Target, an HTH iclR-type domain-containing protein from Chloroflexota: MGRKQDDRRLDEILAAILRQSEQKAGSIATQLGLDDKTIQRALVQLEDRGDLLFQDDKGRLSWFGQRK

Starting antibody Fv: VH: EVQLVQSGAEVKKPGSSVKVSCKASGGTFRNYAYSWVRQAPGQGLEWMGVIVAVFDTTNYAQKFQGRVTITADESTSTAYMELSSLRSEDTAVYYCARSRSVPEALKSWGQGTLVTVSS VL: NFMLTQPHSVSESPGKTVTISCTRSSGSIGTPPVQWYQQRPGSAPTTVIYEFSKRPSGVPDRFSGSIDSSSNSASLTISGLKTEDEADYYCQSLDVDTDYQVFGGGTKLTVL

In silico complex, binder last:
């Protein structure tokens, strides 16, 4: 899987996180037709890319900007 | 109920600095984003910057980079904004505002702090 | 980097409906969320719409928000106008490239 293709998937997942608050990873995965392992890997890849993700004790995702 | 209570109005001379405080009540202080937004007389809202304590990050609007410092003290649940090298154009009401995350609405606003910069 | 453009002023009579536009200059209006704030004279802003169309508790349902991807804009609609609705209204969204919060220029609503 190429880096450009990975970035587009990551951008799509980030857009879903940004569009609506208090979503869980599983809800986003269902929205995008992804399985749970794929979304969890993508969240790690987003964090590696510098996206500051916070997951509360109910698993709800928030984005706090990008590390520059 | 969340309240953001800001320090009182200040009159400053050009070239000096001002430090405005914003004490938050309610919720876990470090789990929120605290933005500073100013409004010059008769003008619109102008975003200055944000602090996110859980990630130890700040981000400043380019216009204020090098003049603004936003800090937070978790032990007192207080955010601070310091603006240096003040000019008459910095006369404004300064608001702190709180959001659950960076893209989400600023649902809690302080009462505002008037800073007047005059010779 | 984008701008949010609002009309400078709008006016309408009590009981009528007004729509305030918020046009995004580049990138999609649908990402990130659009917020709307009301600021009455002498007061701090308050949130009247978040996440495009949602109302915080205590905001009357005559306030509604929408987006239109074809014009790349968001709209705040206030029906059944009351004199207490006379205020300045600001749209806001995040610029994800800079992480800056971008405010529209504001719209003064006059209720005649």
């Amino acid at each position: 899987m190429g880096r450009k293709q990975d970035d587009r998937r990551l951008d799509e997942i980030l857009a879903a996180i940004l569009r609506q608050s208090e979503q869980k990873a599983g809800s986003i995965a269902t929205q995008l037709g992804l399985d749970d392992k794929t979304i969890q890997r993508a969240l790690v890849q987003l964090e590696d890319r510098g996206d500051l993700l916070f997951q509360d004790d109910k698993g709800r995702l928030s984005w706090f900007g990008q590390r520059k | 109920e969340v309240q953001l209570v800001q320090s009182g109005a200040e009159v400053k001379k050009p070239g000096s600095s001002v430090k405005v405080s914003c004490k938050a009540s309610g919720g876990t202080f470090r789990n929120y984003a605290y933005s500073w937004v100013r409004q010059a007389p008769g003008q619109g809202l102008e975003w200055m910057g944000v602090i996110v304590a859980v990630f130890d990050t700040t981000n400043y609007a380019q216009k204020f980079q090098g003049r603004v410092t936003i800090t937070a003290d978790e032990s007192t649940s207080t955010a601070y904004m310091e603006l240096s090298s003040l000019r008459s154009e910095d006369t404004a009401v300064y608001y702190c505002a709180r959001s659950r995350s960076v893209p989400e609405a600023l649902k809690s606003w302080g009462q505002g702090t008037l800073v007047t910069v005059s010779s | 980097n984008f701008m949010l453009t609002q009309p400078h002023s709008v006016s309408e009579s009590p009981g009528k409906t007004v729509t305030i536009s918020c046009t995004r200059s580049s990138g999609s209006i649908g990402t990130p969320p659009v917020q709307w704030y009301q600021q009455r004279p002498g007061s701090a802003p308050t949130t009247v719409i978040y996440e495009f169309s949602k109302r915080p508790s205590g905001v009357p349902d005559r306030f509604s928000g929408s987006i239109d991807s074809s014009s790349n804009s968001a709209s705040l609609t206030i029906s059944g106008l009351k004199t207490e609705d006379e205020a300045d209204y600001y749209c806001q969204s995040l610029d994800v490239d800079t992480d800056y919060q971008v405010f529209g220029g504001g719209t003064k609503l006059t209720v005649l």

The site has two parts: a helix end and its following loop (Leu18 to Glu22), and the strands Leu52 to Phe54 and Ser62 to Gly65, with Gln66 and Lys68 in the loop beyond. Target residues have no prefix, while H: and L: mark the binder's heavy and light chains, each numbered sequentially. All the structures and outcomes here are computed, not measured. Each mutant is built on the best variant so far, the working design. At first that is the starting Fv, which has no reliably predicted position on the target.

H:Ser101Phe, in CDR-H3, is expected to weaken the complex. Neither version can be placed on the target with confidence, so there are no contacts to explain why.

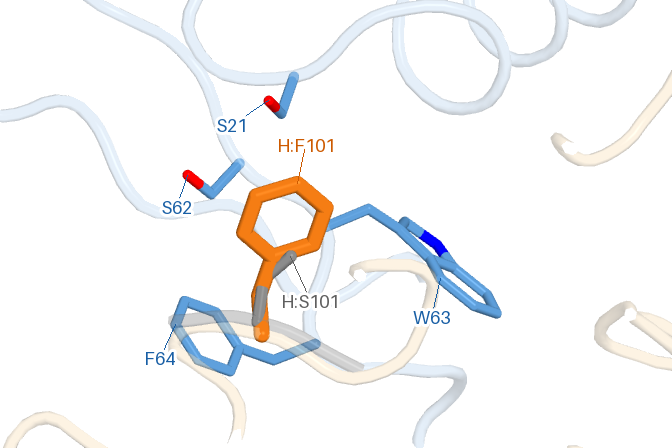
H:Ser101Phe is shown with the old side chain in gray, the new one in orange, and target Ser21, Ser62, Trp63 and Phe64 in blue. Dashes in these pictures mark polar contacts in a single prediction; the text follows the consensus of the predictions, so the two can differ.

With H:Val102Pro/L:Asp99Glu, the Fv is predicted to bind far more readily, and this becomes the working design. It now docks in a defined way: H:Pro102 in CDR-H3 lies against Phe64, while L:Glu99 in CDR-L3 rests on Trp63 and Gly65 and hydrogen bonds to the Gln66 backbone. Proline may stiffen its loop, and glutamate reaches one carbon farther than aspartate, but this mutant cannot separate their contributions.

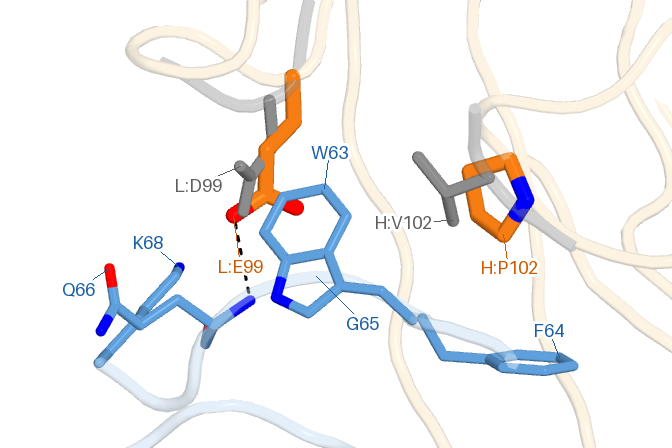
H:Val102Pro/L:Asp99Glu is shown with target Trp63 through Gln66 and Lys68.

The binder bearing L:Glu99Asn is modelled to stick far worse than the working design. Asparagine only grazes Trp63, Gly65 and Gln66, and the backbone hydrogen bond is gone. This position seems to need glutamate's reach, its charge, or both.

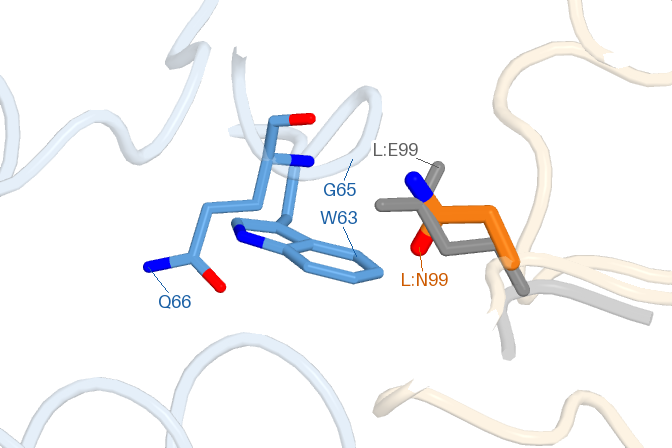
L:Glu99Asn appears beside target Trp63, Gly65 and Gln66.

H:Arg100Val/L:Glu51Asn is expected to leave the complex about as strong, and is not kept. In CDR-H3, valine still touches Glu22 but gives up both a salt bridge to Asp56 and a like-charge approach to Arg60. In CDR-L2, asparagine trades the hydrogen bonds to Ser21 for one to the Arg19 backbone. New contacts elsewhere, including H:Val54 on Phe54 and H:Phe55 on Leu53, may offset the losses.

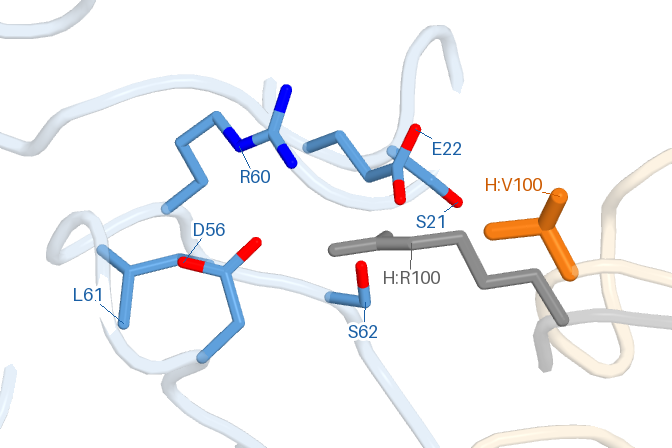
H:Arg100Val is drawn with target residues including Glu22, Asp56 and Arg60.

After L:Phe52Met, the Fv is predicted to bind much as before, so phenylalanine stays. Either side chain only brushes Arg19, which suggests that this CDR-L2 position is peripheral.

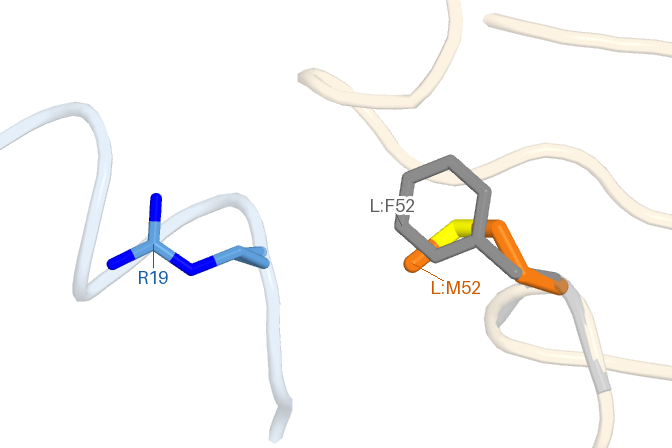
L:Phe52Met is shown with target Arg19.

The mutant carrying L:Pro33Glu is computed to hold the target less well than the working design. In CDR-L1, proline's packing against Leu18 gives way to a backbone-to-backbone hydrogen bond with that residue. Some contacts are gained elsewhere, but a flexible, charged side chain is probably a poorer neighbor for leucine than a compact nonpolar ring.

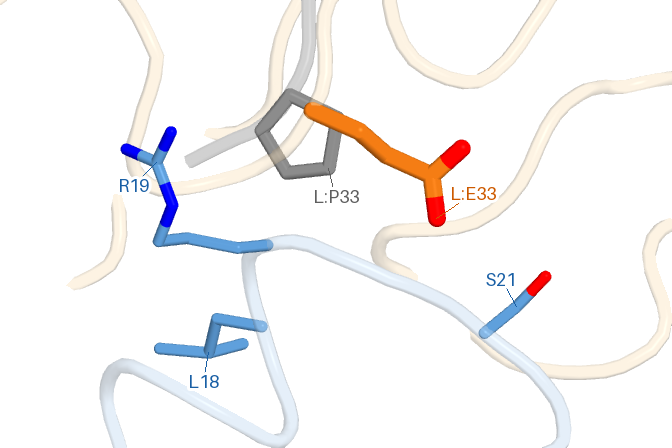
L:Pro33Glu appears with target Leu18, Arg19 and Ser21.

H:Ser101Arg is expected to weaken the complex greatly. Serine simply sits against Phe64, whereas arginine adds a salt bridge to Glu22 and a hydrogen bond to Ser62. However, H:Asn31 and H:Phe55 both come off Phe54. Making room for the long side chain may disturb packing that is worth more than the new polar contacts.

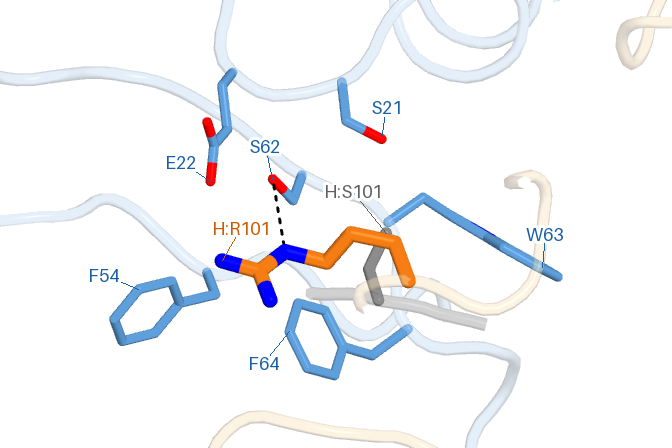
H:Ser101Arg is drawn with target residues including Glu22, Phe54, Ser62 and Phe64.

With L:Glu51Tyr, the Fv is predicted to bind less readily. Tyrosine keeps both hydrogen bonds to Ser21, and its packing moves from Gln20 and Ser21 to Arg19 and Gln20. The salt bridge from H:Arg100 to Asp56 also disappears. The ring may shift the fit, though the contacts give no firm explanation.

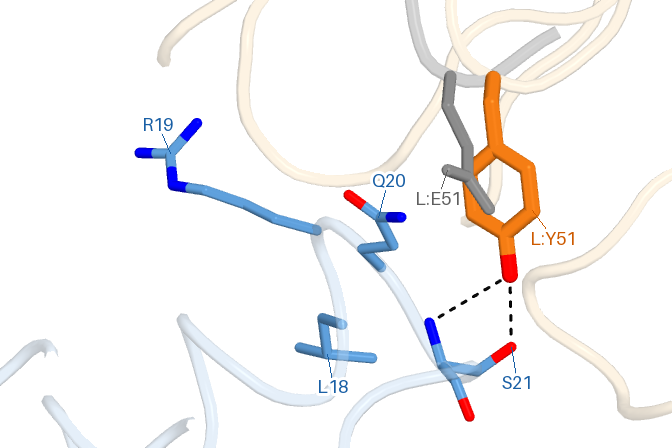
L:Glu51Tyr is shown beside target Leu18 through Ser21.

The binder bearing H:Glu104Ser is modelled to stick better, and takes over as the working design. The CDR-H3 glutamate lies against Ser21 with its negative charge close to Glu22. Serine removes that likely repulsion and hydrogen bonds to Ser21. H:Val54 and H:Arg100 also settle onto Phe54, with the arginine leaving both Asp56 and Arg60.

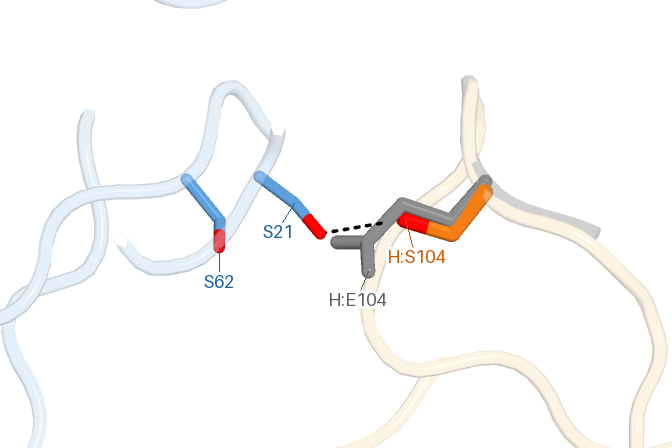
H:Glu104Ser appears with target Ser21 and Ser62.

H:Asn31Trp/L:Glu99Met is expected to weaken the complex. Tryptophan in CDR-H1 touches Phe54, as asparagine does. Methionine stays on Trp63 and Gly65 but lacks the hydrogen bond to Gln66, and H:Ser104 loses its bond to Ser21. This fits a preference for L:Glu99, although the tryptophan may share the blame.

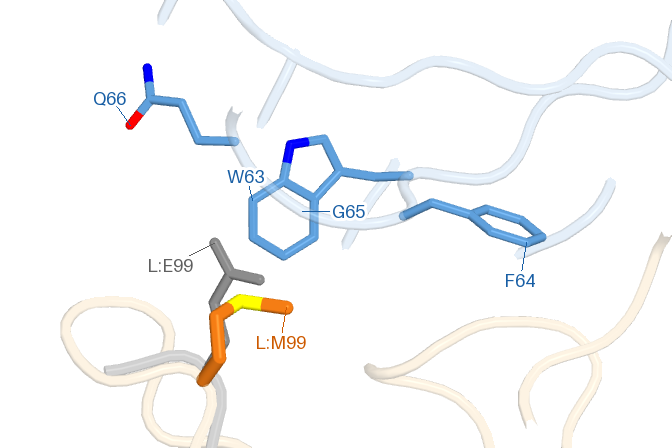
L:Glu99Met is shown with target Trp63 through Gln66.

After L:Pro33Trp, the Fv is predicted to bind far less readily. Proline touches Leu18 and Arg19, while tryptophan spreads from Leu18 to Ser21 and hydrogen bonds to the target backbone. Meanwhile, the heavy chain loses contacts with Phe54, Glu22 and Ser21. The large ring plausibly gains its local contacts by displacing the rest of the interface.

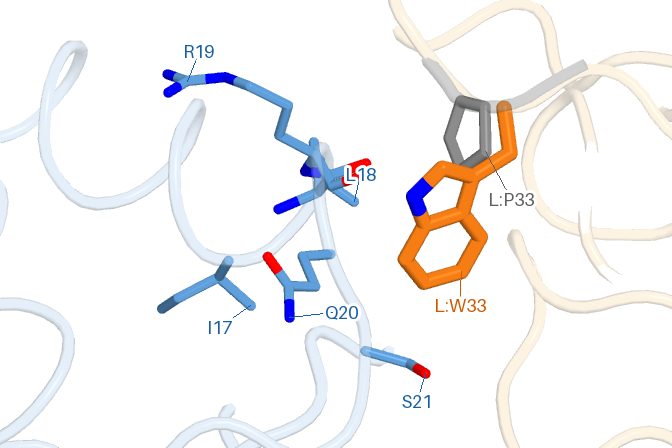
L:Pro33Trp is drawn with target Ile17 through Ser21.

The mutant carrying H:Ser101Asn is computed to stick far worse than the working design. Asparagine touches Ser62 and Trp63 as well as Phe64, and H:Arg100 gains a salt bridge to Glu22, so the contacts alone do not explain the drop. Since phenylalanine and arginine also fare poorly here, I would infer a tight size limit.

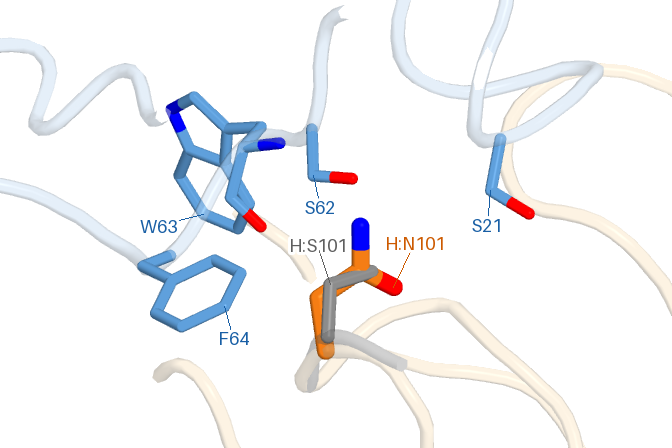
H:Ser101Asn appears with target Ser21, Ser62, Trp63 and Phe64.

H:Val54Tyr/H:Phe55Met is expected to give a much weaker complex. The original CDR-H2 pair covers the hydrophobic patch of Leu52, Leu53, Phe54 and Phe64. Tyrosine reaches only Phe54 and methionine only Phe64, while H:Asn31 and H:Ser101 lose their packing too. New salt bridges from H:Arg100 to Glu22 and Asp56 apparently cannot repay the lost coverage.

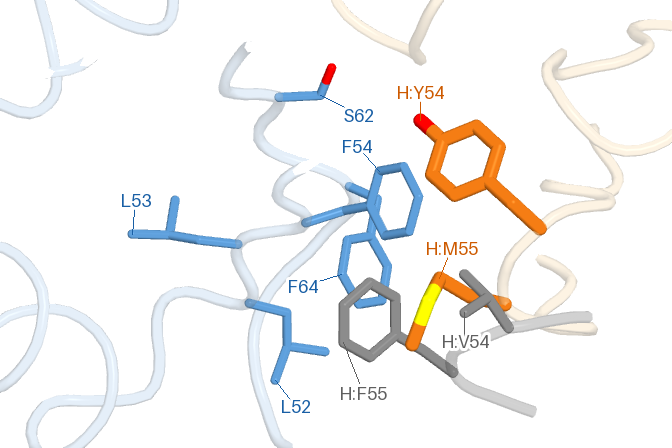
H:Val54Tyr/H:Phe55Met is shown with target Leu52, Leu53, Phe54, Ser62 and Phe64.

With L:Pro32Ile, the Fv is predicted to bind more readily, and the change joins the working design. This CDR-L1 proline has no consistent contact with the target, whereas isoleucine reaches Leu18. The gain probably comes from burying more nonpolar surface while leaving the other contacts intact.

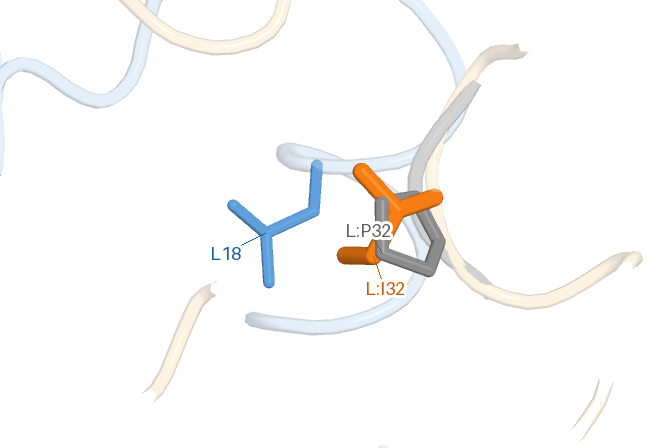
L:Pro32Ile is drawn beside target Leu18.

The binder bearing H:Ser104Arg is modelled to hold on far less well than the working design. Arginine replaces the hydrogen bond to Ser21 with bonds to the backbone of Ile17, Leu18 and Gln20, and L:Val96 comes away from Leu18. Serine outranks long side chains of either charge, which suggests that this position favors something small and neutral.

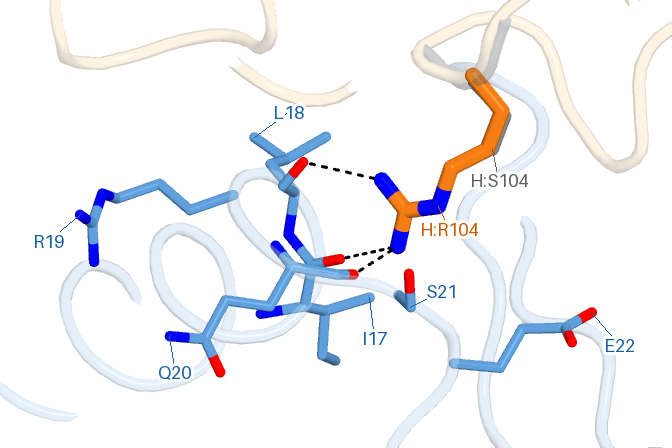
H:Ser104Arg appears with target Ile17 through Glu22.

H:Val54Thr is expected to leave the strength of the complex essentially unchanged, and valine is retained. Threonine has no lasting contact with Phe54 or Phe64, and the bond from H:Ser104 to Ser21 drops out, so neither that packing nor that bond looks essential. The earlier CDR-H2 penalty may therefore owe more to tyrosine's bulk or to losing H:Phe55.

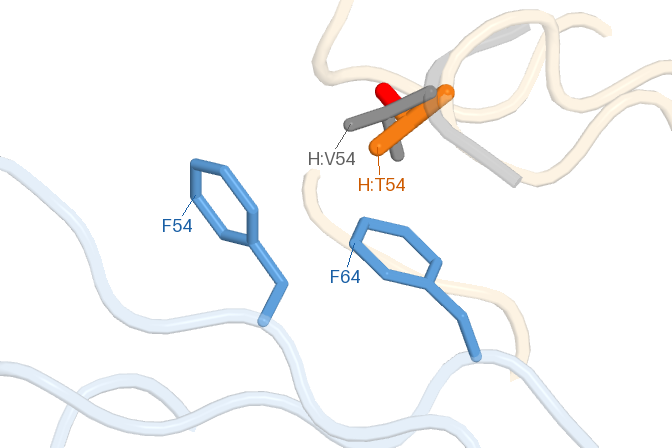
H:Val54Thr is shown with target Phe54 and Phe64.

The top-ranked variant is H:Val102Pro/H:Glu104Ser/L:Pro32Ile/L:Asp99Glu, which has a confidently modelled interface and is predicted to bind far better than the start: VH: EVQLVQSGAEVKKPGSSVKVSCKASGGTFRNYAYSWVRQAPGQGLEWMGVIVAVFDTTNYAQKFQGRVTITADESTSTAYMELSSLRSEDTAVYYCARSRSPPSALKSWGQGTLVTVSS VL: NFMLTQPHSVSESPGKTVTISCTRSSGSIGTIPVQWYQQRPGSAPTTVIYEFSKRPSGVPDRFSGSIDSSSNSASLTISGLKTEDEADYYCQSLDVDTEYQVFGGGTKLTVL

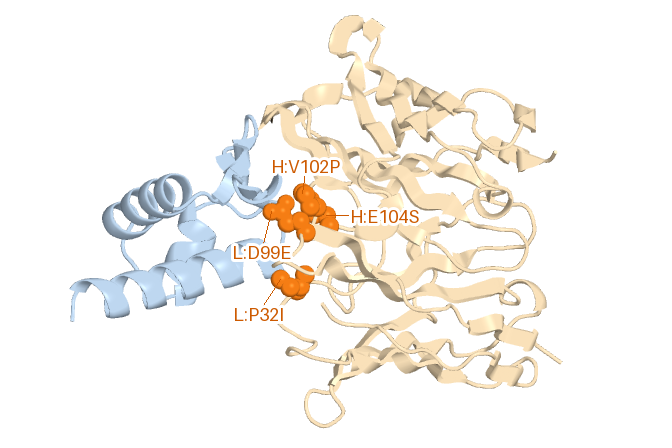
The whole final complex is shown with the target in pale blue, the binder in pale orange, and the side chains that differ from the start as orange spheres.

Against this target, the predictions favor close nonpolar coverage of the strands. Aromatic H:Phe55 spans Leu52, Leu53, Phe54 and Phe64, with H:Val52 and H:Pro102 also on Phe64, while H:Pro103, L:Leu94 and L:Val96 meet Trp63. At the helix, they favor aliphatic L:Ile32 and compact L:Pro33 against Leu18.

Among polar residues, the clearest preference is for L:Glu99, which reaches the Gln66 backbone and, in the final model, forms a salt bridge with Lys68. Small, neutral serine is preferred at H:101 and H:104, and L:Glu51 supplies hydrogen bonds to Ser21. There is some latitude at L:52 and H:54, which accept methionine and threonine respectively.

The predictions argue against larger side chains at H:101, H:104 and L:33, tyrosine at L:51, and negative charge beside Glu22. They also disfavor gaining salt bridges or hydrogen bonds at the expense of the existing hydrophobic packing.